# Designing a nanobody against TsaE

The target is the tRNA threonylcarbamoyladenosine biosynthesis protein TsaE from Marispirochaeta.

Target sequence: MNSHRCSSPEETISFGRSVGASLTAGDIVSLEGSLGAGKTTMAKGIIEALGVAETVTSPTFTIISEYSGRLPVYHMDLYRIEDEEELIHLGIDEIIYAGGISIIEWIDRLPELPSRYLRVLLEVVQPSGDRLVTVETIEGPSPS

Starting nanobody, numbered sequentially along its chain: EVQLVESGGGLVQAGGSLRLSCVASGITVEENMLAWYRQPPGNERDWVATIYRESAGYADSVKGRFTVSRDNAKNTLYLQMNSLEPEDTATYYCWDLFSGIWGQGTLVTVSS

Predicted structure:
């Protein structure tokens, strides 16, 4: 499991396009990294590859942004979620499992993680400011 | 160790076709997210196509002309390029997103 280096926001967006292009119904992408690591920049590339023409903005304050591409696309930032009642009221599980594509920042705020998703981790390299990006599938054990 | 080896590049006239191959070792093409990129002379690498599971996506500039595919038995990724144009001239690289490994590239030159 190796990382890919992005040396500019443009390279981060281009990486995002390569991830987003082959996503299909029900796919869940977790964008992970510290605040300011470039998660929203990565999300722009993913969302553009899904055929969305709208300007992509950070959903930190809106929590959920909905886009129409080749499929419904939901970009979520759970940073500000403090309890499970908020998640239930917003219908987060219904959105994640409705058959669109979910791009989730701060996925660890969910009470239960999805059993399968793509994890995209961004790490900032000092002093250059480059990003190291790691992509992997996360799968939980199946019930037997 | 993961290795990706491209081949099939060459000189072709505009309007022609070419098929590139990328033989993988250390991973399976069936289970990985694989992409083609290209680097035109004097320019940066541009994304061309990605295949993962049963789905493929393409950059707008190649959509309808290029097809990405796999042969799982040969552990090989392909790029079928049709209706080639001089602007398709580039070094083509295959890339495995999960391992982060690039091939060394194969040069495609499209003459007018």
């Amino acid at each position: 499991m190796n990382s890919h280096r992005c040396s500019s926001p443009e390279e981060t967006i281009s990486f995002g396009r390569s991830v987003g292009a082959s996503l299909t119904a029900g796919d869940i992408v977790s964008l992970e990294g510290s605040l300011g690591a470039g998660k929203t920049t990565m999300a722009k590339g993913i969302i553009e590859a899904l055929g969305v023409a709208e300007t992509v903005t950070s959903p930190t304050f809106t929590i959920i942004s909905e886009y129409s591409g080749r499929l419904p696309v939901y970009h979520m930032d759970l940073y500000r979620i403090e309890d499970e009642e908020e998640l239930i009221h917003l219908g987060i599980d219904e959105i994640i499992y409705a058959g669109g594509i979910s791009i989730i920042e701060w996925i660890d705020r969910l009470p239960e993680l999805p059993s399968r998703y793509l994890r995209v981790l961004l790490e900032v390299v000092q002093p250059s400011g480059d990003r190291l990006v790691t992509v992997e599938t996360i799968e939980g054990p199946s019930p037997s | 160790e993961v290795q990706l080896v491209e081949s099939g590049g060459g000189l072709v006239q505009a309007g022609g076709s070419l098929r590139l191959s990328c033989v993988a070792s250390g991973i399976t093409v069936e289970e990985n997210m694989l992409a083609w990129y290209r680097q035109p002379p004097g320019n940066e690498r541009d994304w061309v196509a990605t295949i993962y599971r049963e789905s493929a996506g393409y950059a707008d500039s190649v959509k309808g002309r290029f097809t990405v595919s796999r042969d799982n038995a040969k552990n090989t990724l392909y790029l079928q390029m049709n209706s080639l144009e001089p602007e398709d001239t580039a070094t083509y690289y295959c890339w495995d997103l999960f391992s982060g490994i690039w091939g060394q590239g194969t040069l495609v030159t499209v003459s007018s």

All structures and binding outcomes here are computed predictions, not measurements.

## 1. Tyr52 to Trp

Q: What happens when the binder's CDR2 takes the replacement Tyr52 to Trp?

A: The mutant outperforms the starting design in silico and becomes the running best, so Trp52 is carried forward. Both tyrosine and tryptophan rest against Leu118, on a strand of the target. The partner is unchanged, but the broader indole ring may cover this nonpolar side chain more fully.

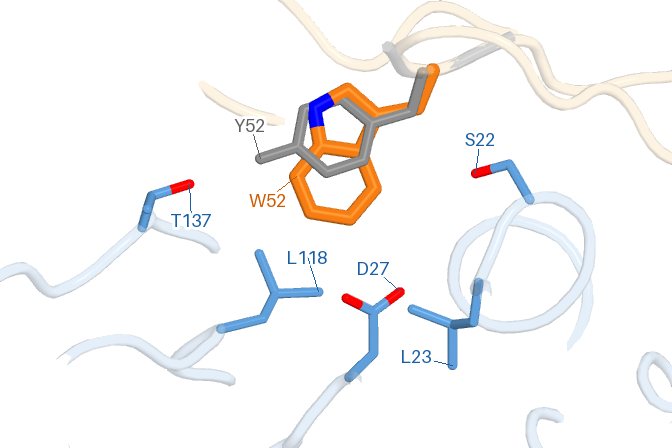
Tyr52 to Trp, with the old side chain gray, the new one orange, and target residues including Leu118 and Thr137 blue. Only one of the repeated predictions is pictured each time, with dashes for its possible hydrogen bonds; the text goes by what most predictions agree on, which may be fewer bonds.

## 2. Ala56 to Leu

Q: How does the binder fare with Ala56 to Leu, also in CDR2?

A: Computed binding goes down relative to the running best. Alanine only grazes the target's Ala21, and leucine does no more. The extra hydrophobic bulk finds no new partner, though the contacts do not explain why it does harm.

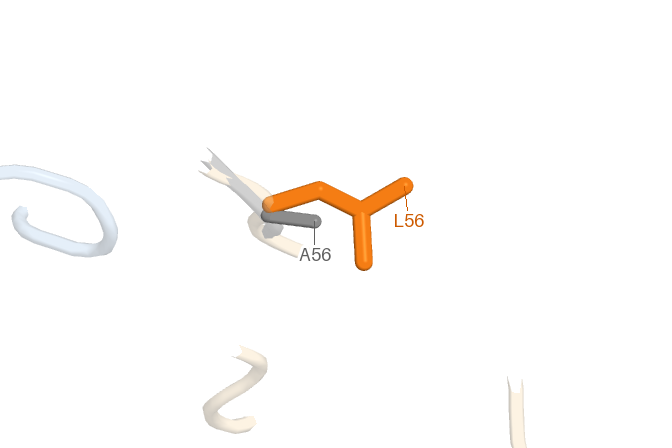
Ala56 to Leu, with no target residue close enough to be drawn.

## 3. Ala56 to Ser

Q: What does the small, polar replacement Ala56 to Ser do?

A: The mutant is about level with the running best in silico, and Ala56 stays. Serine has the same marginal contact with target Ala21 as alanine, and its hydroxyl gains no hydrogen bond across the interface.

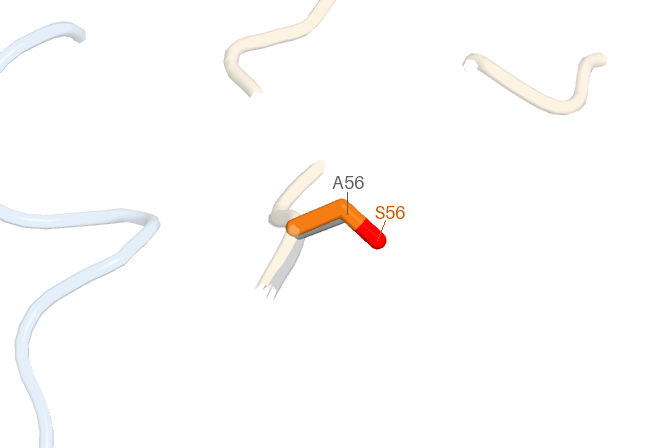
Ala56 to Ser, with no target residue near enough to show.

## 4. Phe98 to Tyr

Q: In the binder's CDR3, Phe98 to Tyr adds a hydroxyl to the ring. What follows?

A: Computed binding drops sharply, so Phe98 is kept. Phenylalanine lies against the target's strand residues Leu118, Val135 and Glu136, whereas the mutant cannot be placed reliably on the target. The hydroxyl may crowd this site, or be buried without a hydrogen-bond partner.

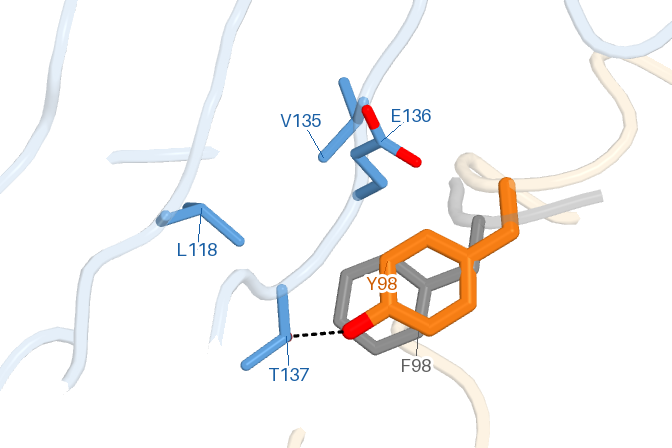
Phe98 to Tyr beside target Leu118, Val135, Glu136 and Thr137.

## 5. Gly57 to Arg

Q: What is the effect of Gly57 to Arg, which puts a long, positive side chain into CDR2?

A: This mutant underperforms the running best by a wide margin in silico. Glycine just brushes Ala21 on a target helix, and with arginine no dependable binding arrangement emerges. There may be too little room for a side chain here.

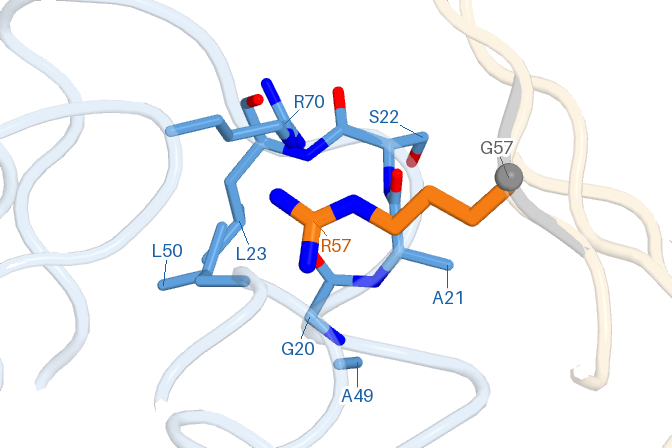
Gly57 to Arg, laid onto the earlier design's pose near target Ala21, Ser22 and Arg70.

## 6. Arg53 to Val

Q: Arg53 to Val trades a charged CDR2 residue for a short, nonpolar one. How does it compare?

A: Computed binding falls far below that of the running best. Arginine forms a salt bridge with Asp27 and a hydrogen bond with Thr24, both in a target loop. Valine's side chain can make neither, which plausibly explains why the mutant's placement becomes uncertain.

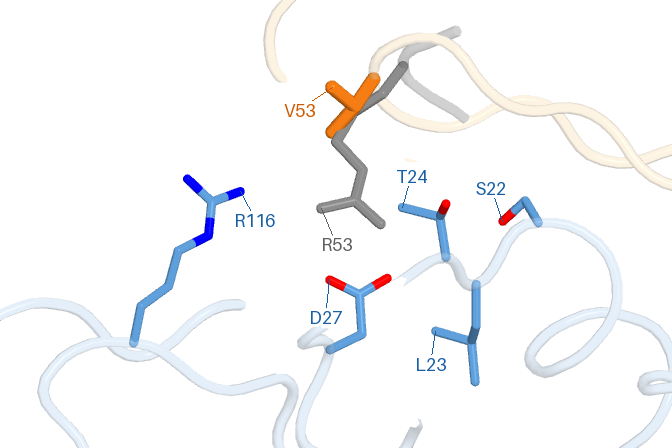
Arg53 to Val with target Thr24, Asp27 and Arg116.

## 7. Ser55 to Leu

Q: What comes of Ser55 to Leu in the binder's CDR2?

A: The mutant underperforms heavily in silico, and Ser55 stays. Serine sits against target Ser22 and hydrogen-bonds to its backbone. Leucine keeps the contact but loses the bond. That loss need not be the cause, since a bulky, nonpolar group may simply fit poorly beside this polar loop.

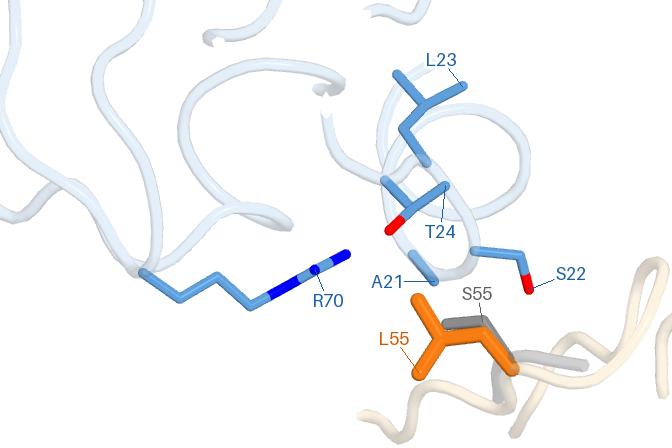
Ser55 to Leu beside target Ala21, Ser22 and Thr24.

## 8. Gly57 to Ser

Q: How does the binder respond to Gly57 to Ser, a small addition to CDR2?

A: Computed binding goes down steeply. Glycine's faint contact with target Ala21 gives way to a complex that cannot be modelled with confidence. Serine is small and uncharged, which suggests either very tight space or a backbone shape that favors glycine.

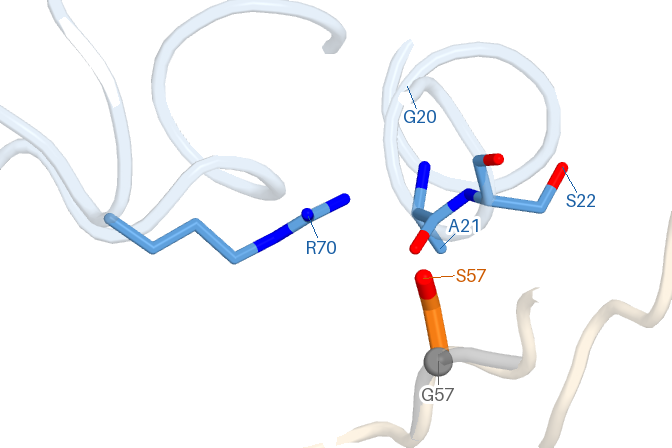
Gly57 to Ser, superimposed on the earlier design's pose near target Gly20, Ala21 and Ser22.

## 9. Gly57 to Asp

Q: What does a negative charge do here, through Gly57 to Asp?

A: In silico, the mutant greatly underperforms the running best. Where glycine skims target Ala21, aspartate leaves the binder without a reliable position. Both charges give the same result, so the sign of the charge is unlikely to be the cause.

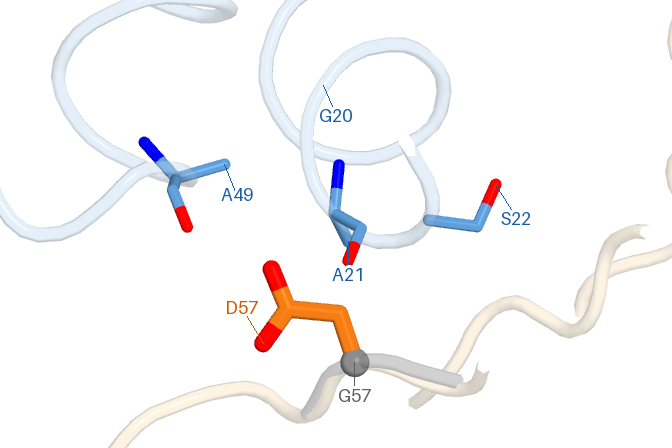
Gly57 to Asp, laid onto the earlier design's pose near target Ala21, Ser22 and Ala49.

## 10. Gly100 to Val

Q: What changes with Gly100 to Val in the binder's CDR3?

A: Computed binding stays about the same, and Gly100 is retained. Glycine lightly touches target Asn2 and Ser3, while valine settles against both and against His4. Elsewhere, the binder's Tyr37 and Thr50 lose their packing with target Ser18, and its Trp102 loses contact with target His4. The local gain and the wider losses appear to cancel.

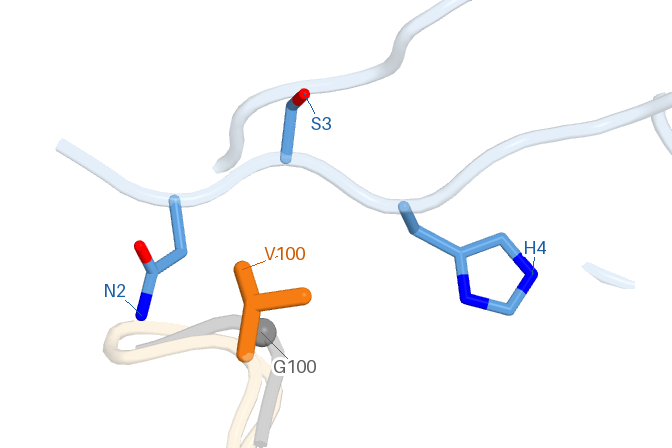
Gly100 to Val with target Asn2, Ser3 and His4.

## 11. Gly57 to Glu

Q: Back in CDR2, how does Gly57 to Glu fare?

A: The result is a large fall in computed binding. Glycine's slight touch on target Ala21 is replaced by no trustworthy arrangement at all. Glutamate holds its charge farther from the backbone than aspartate does, but the extra reach seems to offer no relief.

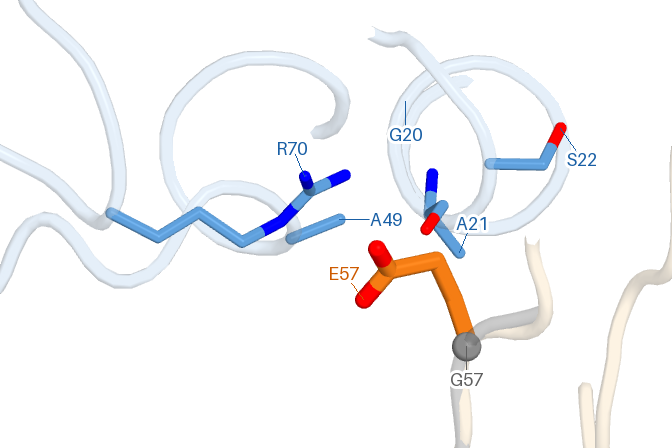
Gly57 to Glu, overlaid on the earlier design's pose near target Ala21, Ala49 and Arg70.

## 12. Gly57 to Asn

Q: What about a neutral amide, with Gly57 to Asn?

A: The mutant underperforms severely in silico. Its position on the target is uncertain, so there are no contacts to compare with glycine's light approach to target Ala21. Asparagine can often adopt backbone angles typical of glycine, but it does not stand in for it here.

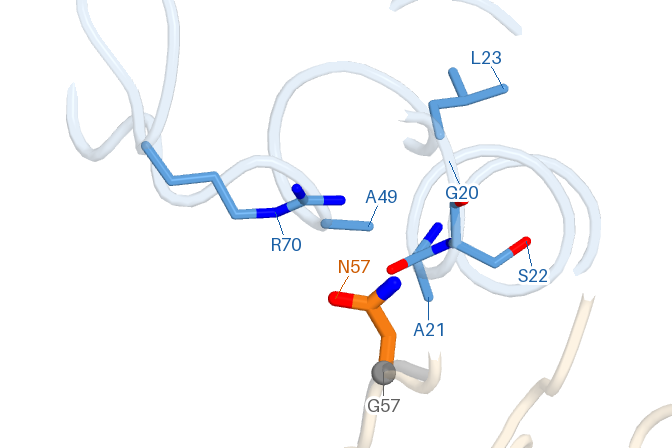
Gly57 to Asn, laid onto the earlier design's pose near target Gly20, Ala21 and Leu23.

## 13. Arg53 to Lys

Q: Arg53 to Lys exchanges one positive CDR2 side chain for another. What is the outcome?

A: Computed binding goes down, though less than with valine, and Arg53 stays. Lysine preserves the salt bridge to target Asp27 but lacks the hydrogen bond to target Thr24. Charge seems to supply part of the benefit, with arginine's branched guanidinium group offering additional ways to hydrogen-bond.

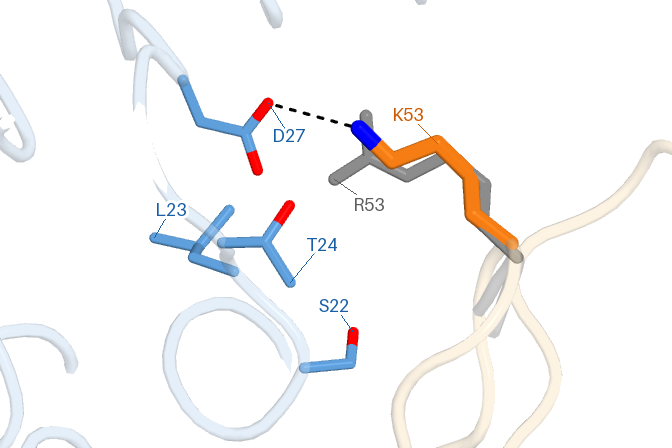
Arg53 to Lys beside target Thr24 and Asp27.

## 14. Gly57 to Leu

Q: How does the hydrophobic CDR2 replacement Gly57 to Leu compare with the running best?

A: It falls far short in silico, and Gly57 remains. Leucine does not turn glycine's glancing contact with target Ala21 into firm packing, and no convincing complex is predicted. Charged, polar and nonpolar replacements behave alike, which points to limited space or backbone geometry, though the contacts cannot say which.

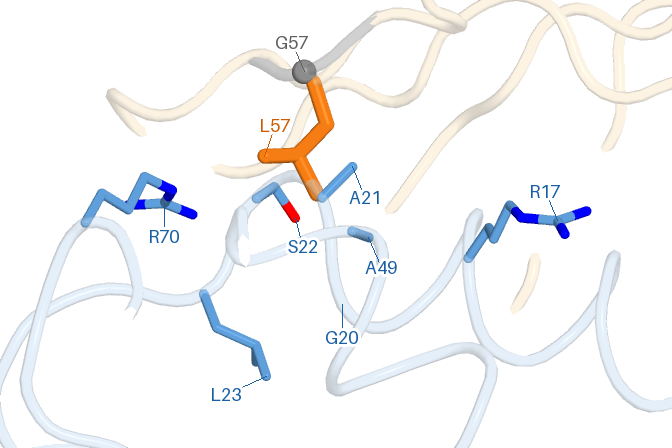
Gly57 to Leu, superimposed on the earlier design's pose near target Arg17, Ala21 and Ser22.

## 15. Trp95 to Phe

Q: What happens with Trp95 to Phe, which gives the binder's CDR3 a smaller aromatic ring?

A: Computed binding goes up, and this mutant, carrying Trp52 and Phe95, becomes the running best. Either ring lies against target His4 and Phe15, but now the binder's Leu97 also reaches Phe15. The smaller ring may let its neighbor settle closer to the target helix, so the benefit could lie beyond the replaced residue itself.

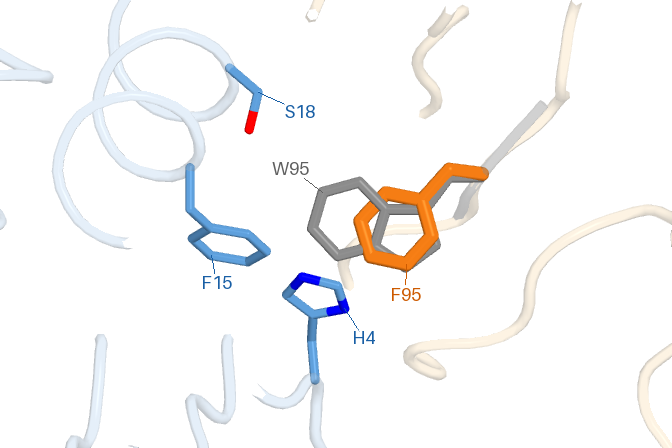
Trp95 to Phe with target His4, Phe15 and Ser18.

## 16. Ser55 to Thr

Q: On this running best, what does Ser55 to Thr do in CDR2?

A: Computed binding is essentially unchanged, so Ser55 is kept. Threonine still rests on target Ser22 and adds contact with target Thr24, but loses the hydrogen bond to the Ser22 backbone. Either these changes offset each other or neither matters much.

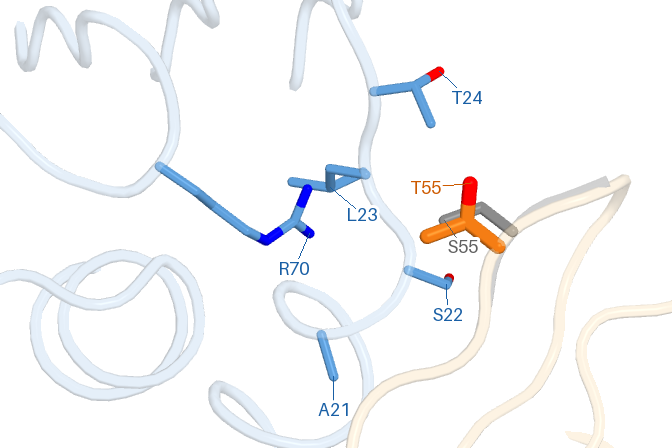
Ser55 to Thr beside target Ser22, Leu23 and Thr24.

## 17. Met33 to Ala

Q: Met33 to Ala shortens a side chain in the binder's CDR1. How does the mutant fare?

A: It strongly underperforms the running best in silico. Methionine reaches target Leu118, whereas alanine has no lasting target contact. Other binder residues lose ground too: Ser55 its hydrogen bond to the target's Ser22 backbone, Leu97 its contact with target Phe15, and Phe98 its contact with target Glu136. Met33 probably both fills space and supports the neighboring loops.

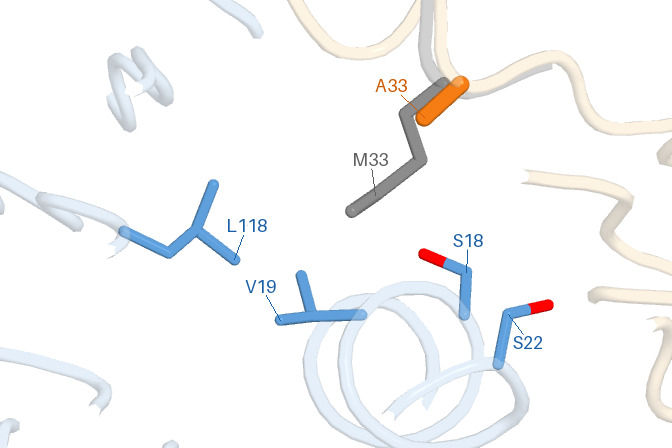
Met33 to Ala with target Ser18, Val19, Ser22 and Leu118.

## 18. Ser55 to Gly

Q: What results from removing a CDR2 side chain through Ser55 to Gly?

A: The mutant roughly matches the running best in silico and is not carried forward. Serine's packing and hydrogen bond with target Ser22 disappear, leaving only faint contact with Ser22 and Thr24. The bond therefore looks dispensable, and bulk is the likelier reason for leucine's result at this position.

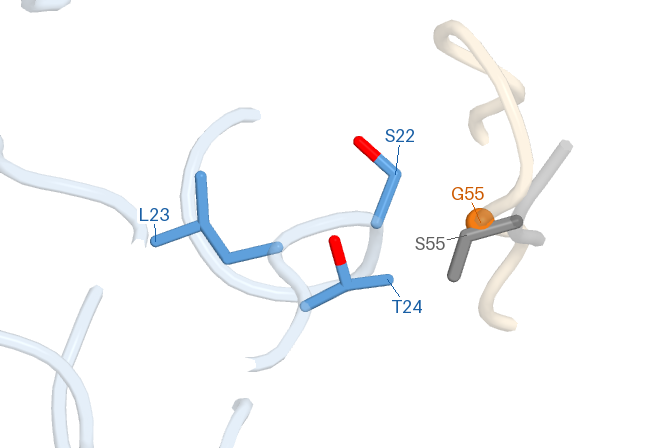
Ser55 to Gly beside target Ser22, Leu23 and Thr24.

## The final design

The overall best combines Tyr52 to Trp with Trp95 to Phe. It far outperforms the starting design in silico, and its interface is predicted with confidence.

Final sequence: EVQLVESGGGLVQAGGSLRLSCVASGITVEENMLAWYRQPPGNERDWVATIWRESAGYADSVKGRFTVSRDNAKNTLYLQMNSLEPEDTATYYCFDLFSGIWGQGTLVTVSS

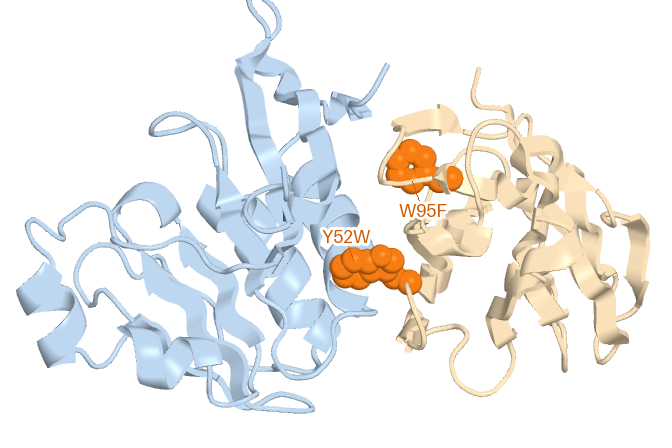
The whole final complex, with the target pale blue, the binder pale orange, and the changed side chains Trp52 and Phe95 as orange spheres.

## What this target wants from a binder

The predictions favor large, mostly nonpolar side chains around target Leu118, supplied by the binder's Met33, Trp52 and Phe98. In the final design, both rings also reach target Thr137. At target Phe15, they favor the binder's Phe95 over the larger tryptophan, alongside Leu97.

At the target's loop, the predictions favor arginine at binder position 53, paired with target Asp27. That salt bridge persists in the final design, although the hydrogen bond to Thr24 does not. Nearby binder positions do best kept small: serine, threonine or glycine at 55, alanine or serine at 56, and only glycine, among the residues tried, at 57.

The binder's Tyr37, Trp47 and Thr50 meet the target helix around Ser18, and its Trp102 meets target His4. These positions are not varied, so their preferences remain untested.

In the binder, the predictions argue against a hydroxyl on the ring at 98, trimming Met33 to alanine, giving up Arg53, placing leucine at 55 or 56, and adding a side chain at 57.